# Fitting an antibody Fv to ThiS

A surface that mixes charged side chains, hydrophobic patches and exposed backbone poses a chemical problem: a binder must cover the nonpolar parts while replacing the hydrogen bonds that buried polar groups once made with water. Here that surface belongs to thiamine biosynthesis protein ThiS from Actinomycetota.

Target sequence: MEVTVNGASRTLPPATTLADLVSSITEMSRGIAVAVNGAVVPRPGWPDTTLRPGDQVEVLTAAQGG

Starting Fv: VH: EVQLVQSGAEVKKPGASVKVSCKASGYTFTNYYIHWVRQAPGQGLEWIGGIGPLDGDAFYRRKFQGRVTMTADTSTSTVYMELSSLRSEDTAVYYCARSDAVSPLGFDYWGQGTLVTVSS VL: DVQVTQSPSSLSASVGDRVTITCRSSQSLTKKIIFIHLSWYLHKPGKAPQLLIYEASNRASGVPDRFSGSGSGTDFTLTISSLQPEDFATYYCQQRIKKTHTFGQGTKVEIK

Predicted starting complex, target first:
């Protein structure tokens, strides 16, 4: 399935969760903010957030997100 | 302009410790890991470890665990690497380098290197 | 630990030659999520290493088009399409798996 991550198109396996995506990008677990389609997803929700085709994901450090 | 400026050369005896600094400027310090990489004479590049300045989480190559400590001072945008129980094989040029915390962009900017010489 | 092996360890070449360097990992870099943490660096004595390629195939800013990267899984390649005088250096691949970064042993490209 295809999603956008920080403005770049990515092909992901089916049933990829937000937790899977974040762990692939960064080793940091604190100070990371994530939004899917403009809506912030808190860290406890990452394992339960399954990405769908066309989702737009933003992964930022907390300083960038301000 | 992004710069990583390291402290000057060090000469140490076996069994001593060395602390090398890496001062960052020209970017948002807390958005990047800082890594340490060394090159001993006639050898290749060897990754030692890294630190996330925002969260302060340090992580080390297994071979260096117990001998290396990395710390960050966000107020001065400076990272420190301390290597203890020095041996002659620790003689090397030590580099700091940054990597983006949330993008797989590699180590895009490097410090100038710090020669550490361990001799009896 | 993951092992990263470059081939060849050294080579002699002339200006204008096509040069190919390979990097092989003991563990696949393309698992569940496709962010390939494989980079290539150029290193000259007395200078800091310079990033050439990230994510296996993307040129870093300011890197000439003669440098290209390819590969997936365990096998990756850096190609210099037409070697220039400034390209005589040692080249390193680097991979990341989890928090650990590993450099290959290096490939020295020397003037023939």
């Amino acid at each position: 399935m295809e999603v956008t991550v920080n403005g770049a198109s990515r092909t992901l396996p089916p049933a990829t969760t937000l937790a899977d995506l974040v762990s692939s990008i960064t080793e940091m677990s604190r100070g990371i903010a994530v939004a899917v389609n403009g809506a912030v997803v808190p860290r406890p929700g990452w394992p339960d957030t399954t990405l769908r085709p066309g989702d737009q994901v933003e992964v930022l450090t907390a300083a960038q997100g301000g | 302009e992004v710069q990583l400026v390291q402290s000057g050369a060090e000469v140490k005896k076996p069994g001593a410790s060395v602390k090398v600094s890496c001062k960052a400027s020209g970017y948002t310090f807390t958005n990047y890991y800082i890594h340490w990489v060394r090159q001993a004479p006639g050898q290749g590049l060897e990754w030692i470890g890294g630190i996330g300045p925002l969260d302060g989480d340090a992580f080390y190559r297994r071979k260096f665990q117990g001998r290396v400590t990395m710390t960050a001072d966000t107020s001065t945008s400076t990272v420190y690497m301390e290597l203890s129980s020095l041996r002659s094989e620790d003689t090397a040029v030590y580099y700091c380098a940054r990597s983006d915390a949330v993008s797989p962009l590699g180590f895009d900017y490097w410090g100038q290197g710090t020669l550490v010489t361990v001799s009896s | 630990d993951v092992q990263v092996t470059q081939s060849p360890s050294s080579l002699s070449a002339s200006v204008g030659d096509r040069v190919t360097i390979t990097c092989r990992s003991s563990q696949s870099l393309t698992k569940k999520i496709i962010f390939i943490h494989l980079s290539w660096y150029l290193h000259k004595p007395g200078k800091a290493p310079q990033l050439l390629i990230y994510e296996a195939s993307n040129r870093a800013s300011g890197v000439p088009d003669r440098f290209s990267g390819s590969g997936s899984g365990t096998d990756f390649t850096l190609t210099i399409s037409s070697l220039q005088p400034e390209d005589f250096a040692t080249y390193y691949c680097q991979q990341r798996i989890k928090k650990t970064h590993t450099f290959g042993q290096g490939t020295k490209v020397e003037i023939k």

All structures and changes in binding are computed predictions, untested by experiment. Numbering runs sequentially along each chain and follows no antibody scheme. Each candidate is made from the running best, initially the starting Fv, and compared with it.

## Light K99R

Light K99R ranks about level with the start. The lysine in CDR-L3 rests against target Glu27, whereas arginine hydrogen-bonds to that residue's backbone. Nearby, light His101 gains a hydrogen bond to target Glu27 and heavy Tyr33 loses one to target Thr26. These exchanges may cancel, and lysine stays.

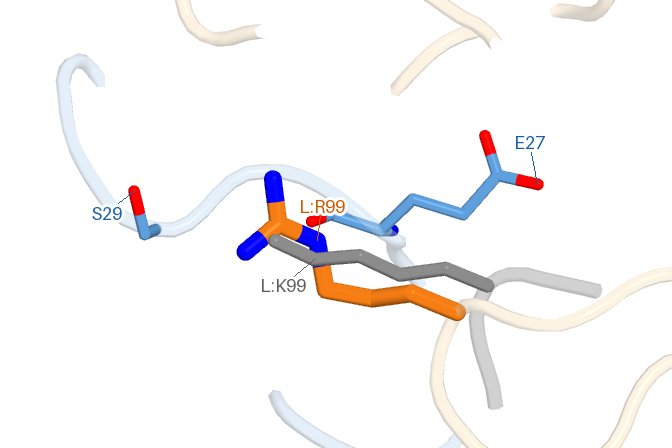
Light K99R beside target Glu27 and Ser29, with the old side chain gray, the new one orange and the target's residues blue. Throughout, dashed lines are the polar contacts of just the one model drawn; the discussion ignores those that don't recur across predictions.

## Heavy N31D + light K32Y + I33N + I97L

These four mutations leave predicted binding essentially unchanged. Heavy Asp31 preserves the hydrogen bond to target Thr61, while light Tyr32 gives up lysine's salt bridge to target Asp20. Light position 33 remains marginal, and light position 97 makes no lasting contact. The salt bridge seems dispensable in this combination, which is not retained.

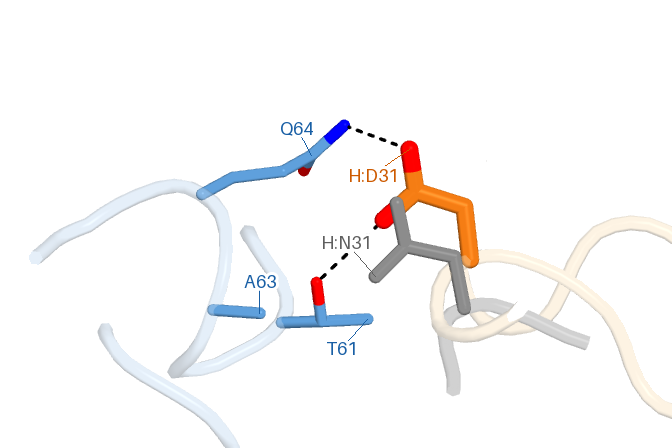
Heavy N31D with target Thr61, Ala63 and Gln64.

## Heavy Y33R + V102L + P104L + light K99E

This candidate ranks worse. It yields no reliable model of the complex, so its contacts are unknown. It removes a tyrosine that hydrogen-bonds to target Thr26 and Met28, and puts an acid where lysine meets target Glu27. Either could hurt, but no single mutation can be blamed.

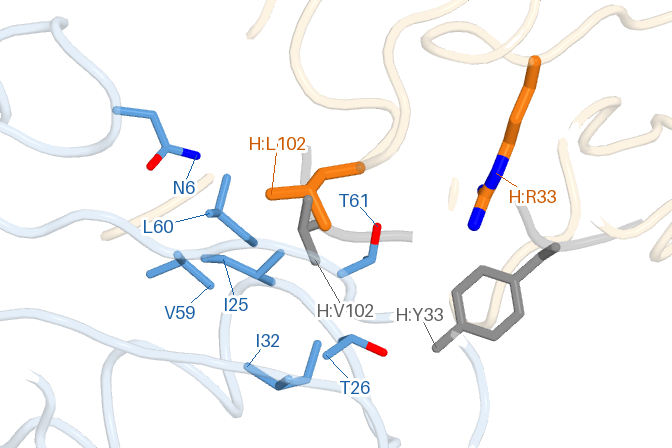
Heavy V102L + Y33R near target Thr26, Val59 and Leu60.

## Heavy D100L + A101L + light I33N + I34L

This set is predicted to impair binding. Of the replaced residues, only heavy Ala101 has a substantial contact, a backbone hydrogen bond to target Thr26. The new complex is too uncertain for contacts to explain the loss, and the start remains the running best.

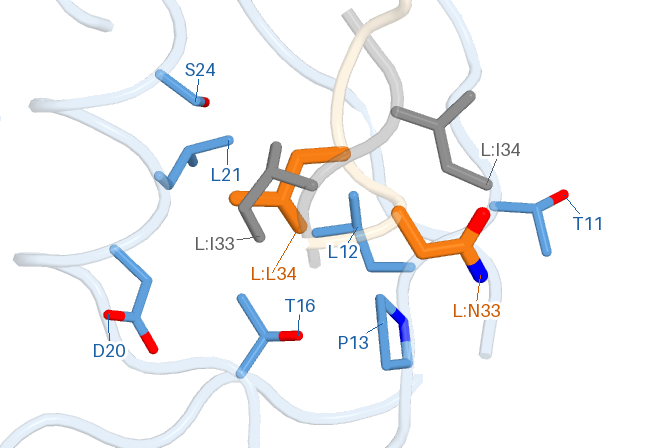
Light I34L + I33N near target Leu12, Pro13 and Ser24.

## Heavy D55N + S99R + light I33N + I34L

This candidate is predicted to bind better. Heavy Arg99 in CDR-H3 forms a salt bridge with target Glu27, where serine makes no lasting contact. Light Leu34 in CDR-L1, unlike isoleucine, settles against target Leu12, Pro13, Asp20, Leu21 and Ser24, and its backbone hydrogen-bonds to that serine. Heavy Asn55 and light Asn33 only graze the target, while heavy Asp57 gains a salt bridge to target Arg30.

Charge pairing and hydrophobic burial are plausible causes. However, both light mutations also occur in the preceding candidate, so they do not guarantee a gain. All four mutations enter the running best.

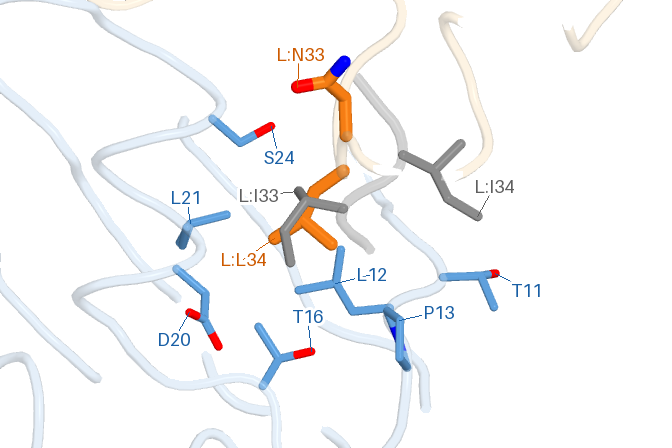
Light I34L + I33N with target Leu12, Pro13, Asp20, Leu21 and Ser24.

## Heavy D57Q + P104D

Heavy D57Q + P104D is inferior by the score. Neutral glutamine loses the salt bridge to target Arg30 and merely brushes target Ser29. Heavy Asp104, like the proline it replaces, makes little contact. The cost may come from the lost charge pair, the loss of proline's rigidity, or both.

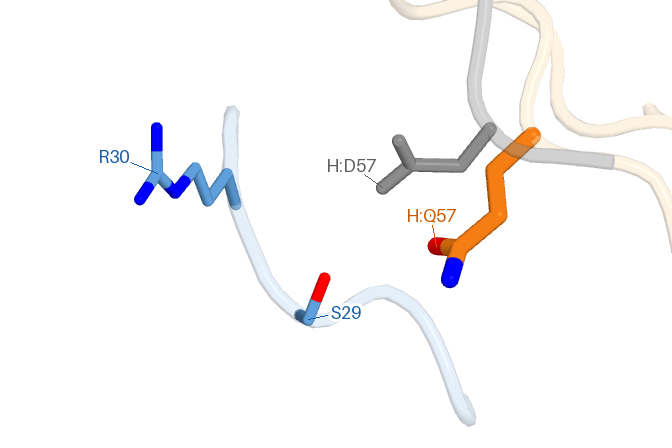
Heavy D57Q beside target Ser29 and Arg30.

## Heavy Y33N + D57E

With heavy Y33N + D57E, the Fv is predicted to bind more tightly. Glutamate, one methylene longer than aspartate, trades the salt bridge for a broader fit along target Met28, Ser29 and Arg30. It hydrogen-bonds to the serine side chain and to the backbone of the latter two residues. Heavy Asn33 loses tyrosine's bond to the target Met28 backbone, but still touches that residue and hydrogen-bonds to target Glu27. Both mutations carry forward, their separate contributions unresolved.

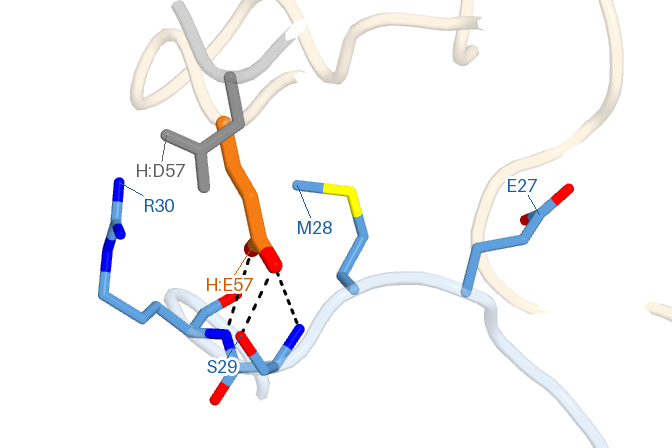
Heavy D57E along the target loop from Glu27 to Arg30.

## Heavy E57N

Heavy E57N ranks worse. The shorter, neutral asparagine only skims target Ser29 and Arg30, and glutamate's hydrogen bonds disappear. This lone mutation suggests that reach, negative charge or both matter here in CDR-H2.

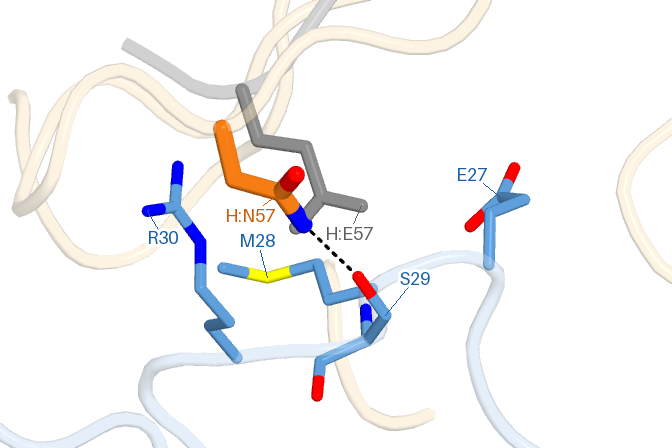
Heavy E57N with target Met28, Ser29 and Arg30.

## Heavy A101L

The heavy A101L candidate is predicted to bind more weakly. Leucine keeps the backbone hydrogen bond to target Thr26 and adds packing against target Met28 and Thr61. The contacts do not explain the loss, although crowding is possible. Extra contact need not mean a better fit.

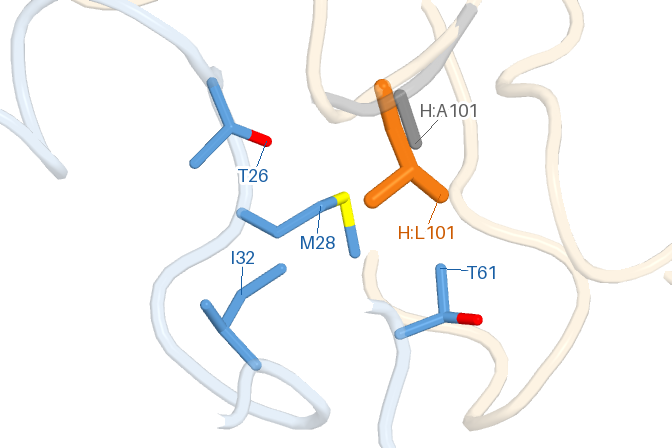
Heavy A101L among target Thr26, Met28, Ile32 and Thr61.

## Light N33H

Light N33H makes no appreciable difference to the ranking. Asparagine only grazes target Ser24, and histidine finds no consistent partner, as befits a peripheral position. Asparagine stays.

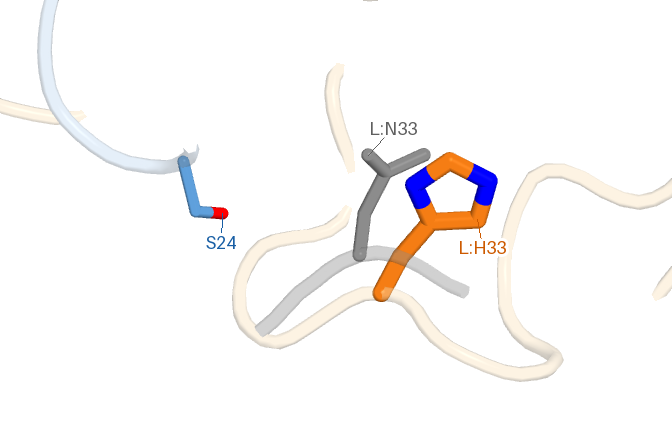
Light N33H near target Ser24.

## Heavy E57R

Heavy E57R is predicted to impair binding severely. Arginine lies against target Arg30, bringing two positive charges together, and glutamate's hydrogen bonds vanish. Heavy Asn31 also loses its bond to target Thr61. Repulsion plausibly explains why arginine costs more than asparagine does.

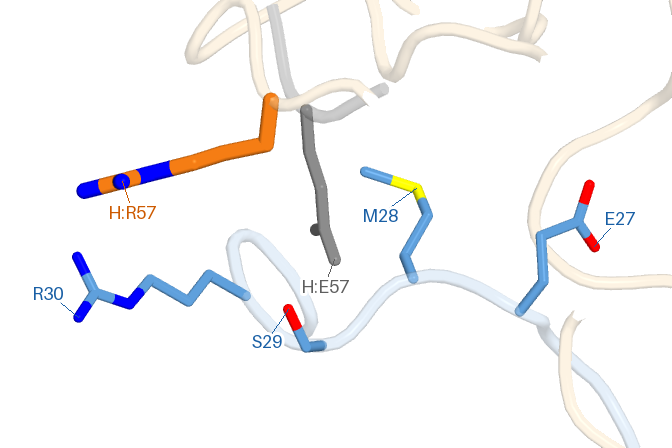
Heavy E57R with target Met28, Ser29 and Arg30.

## Heavy N33F + R99S + A101G + light K99R

This combination ranks far worse. Heavy Ser99 loses the salt bridge to target Glu27, and heavy Phe33 covers that acid without asparagine's hydrogen bond. Heavy Gly101 retains the backbone bond to target Thr26. Light Arg99 bonds to the target Glu27 backbone and light Arg96 pairs with its charge, apparently without compensating. Poorer accommodation of this glutamate is a reasonable inference, although heavy Asn55 and Glu57 also lose contacts.

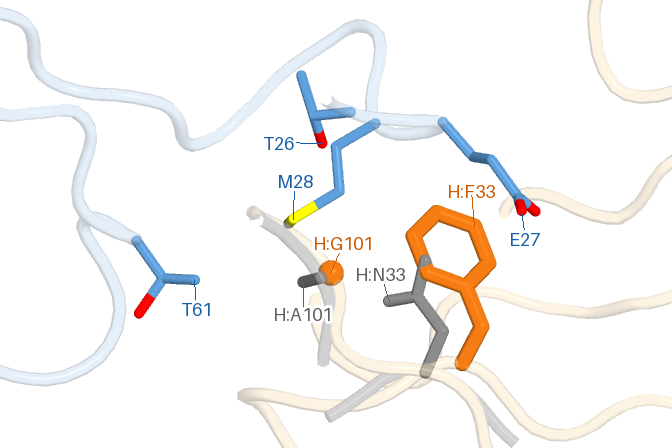
Heavy A101G + N33F near target Thr26, Glu27 and Met28.

## Heavy A101L + V102T

Heavy A101L + V102T is predicted to bind worse. Both positions keep their backbone hydrogen bonds, to target Thr26 and Asn6 respectively. Leucine adds contact with target Met28, and threonine touches target Leu60 as well as Val59. Since heavy A101L alone also ranks worse, threonine's effect is unclear.

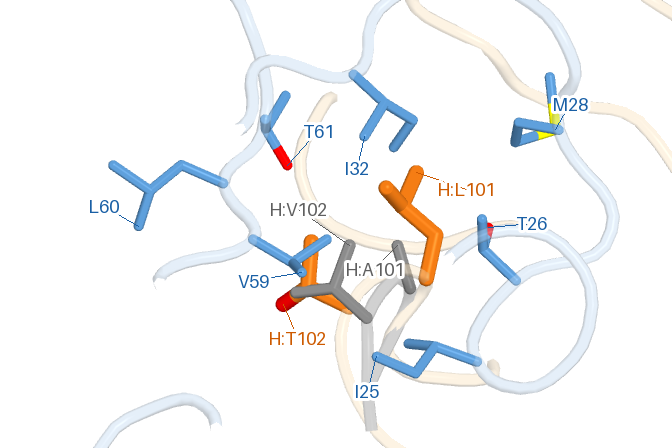
Heavy V102T + A101L with target Thr26, Met28, Val59 and Leu60.

## Heavy N33Y + A101L

By the score, heavy N33Y + A101L is far inferior. Tyrosine extends the hydrogen bonding from target Glu27 to Thr26 and Met28, and leucine again meets target Met28 and Thr61. However, heavy His35 loses its bond to target Glu27, and heavy Asn55 and Glu57 lose contacts along the same loop. The penalty exceeds that of leucine alone, suggesting that the ring disturbs its neighbors in this pairing.

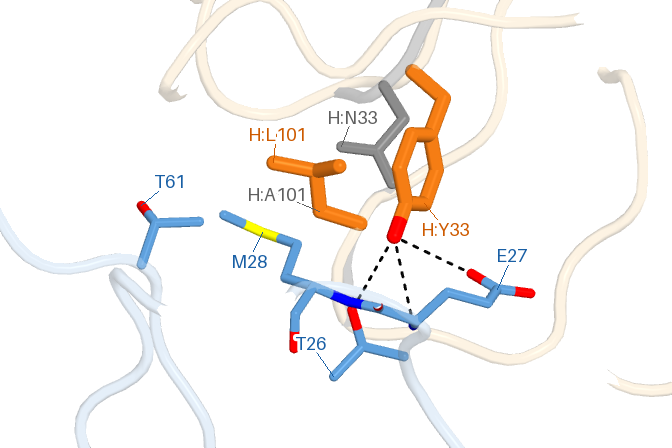
Heavy N33Y + A101L beside target Thr26, Glu27, Met28 and Thr61.

## Heavy N33I

Heavy N33I is predicted to improve binding. Isoleucine gives up asparagine's hydrogen bond and lies against target Glu27 and Met28. Heavy Arg99 gains a hydrogen bond to the target Ile25 backbone, and the light Leu34 backbone gains one to target Arg10. A compact hydrophobic side chain may suit this spot because other residues already satisfy the glutamate's carboxylate. The mutation joins the running best.

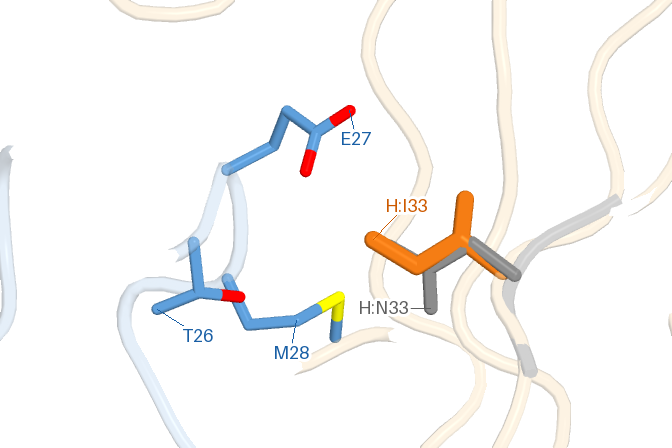
Heavy N33I with target Thr26, Glu27 and Met28.

## Heavy N55Y

Heavy N55Y ranks about the same as the running best. Tyrosine exchanges a hydrogen bond to the target Arg30 backbone for packing against target Arg30 and Gly31. The trade appears even, and asparagine stays.

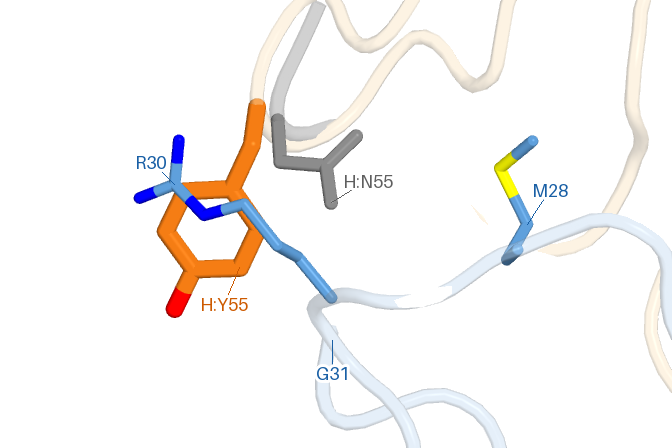
Heavy N55Y near target Met28, Arg30 and Gly31.

## Heavy Y33I + D55N + D57E + S99R + light I33N + I34L

The overall best design carries these six mutations. It ranks far better than the start, and its interface is predicted with confidence.

Final Fv: VH: EVQLVQSGAEVKKPGASVKVSCKASGYTFTNYIIHWVRQAPGQGLEWIGGIGPLNGEAFYRRKFQGRVTMTADTSTSTVYMELSSLRSEDTAVYYCARRDAVSPLGFDYWGQGTLVTVSS VL: DVQVTQSPSSLSASVGDRVTITCRSSQSLTKKNLFIHLSWYLHKPGKAPQLLIYEASNRASGVPDRFSGSGSGTDFTLTISSLQPEDFATYYCQQRIKKTHTFGQGTKVEIK

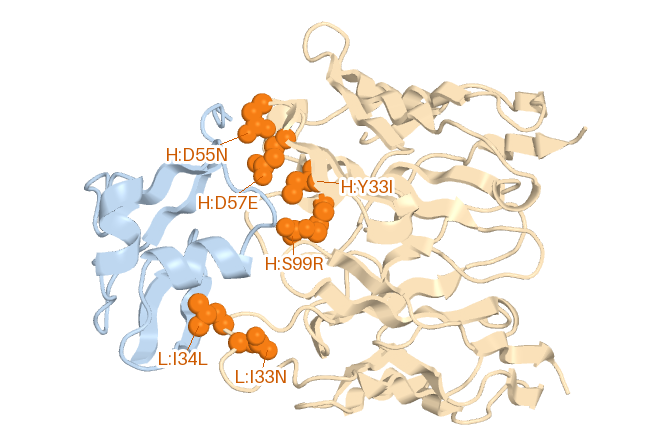
The final complex, with the target pale blue, the binder pale orange and the side chains that differ from the start as orange spheres.

## What ThiS asks of a binder

The predictions favor a close fit to the target loop from Thr26 to Arg30. Target Glu27 takes a positive partner, heavy Arg99, and hydrogen bonds from heavy His35 and light His101, with aliphatic heavy Ile33 alongside. Target Ser29 and Arg30 suit a long acidic side chain at heavy position 57.

On the target helix, the models favor hydrophobic light Leu34 and Phe35 around target Leu21, with light His37 and Arg96 bonding to the target Ser24 backbone. Light Glu55 pairs with target Arg10, and heavy Val102 covers target Val59 and Leu60.

The predictions disfavor asparagine and especially arginine at heavy position 57, leucine in place of the small heavy Ala101 and, less certainly, aromatic rings at heavy position 33. Heavy position 55 and light positions 33 and 99 tolerate the single mutations tried there.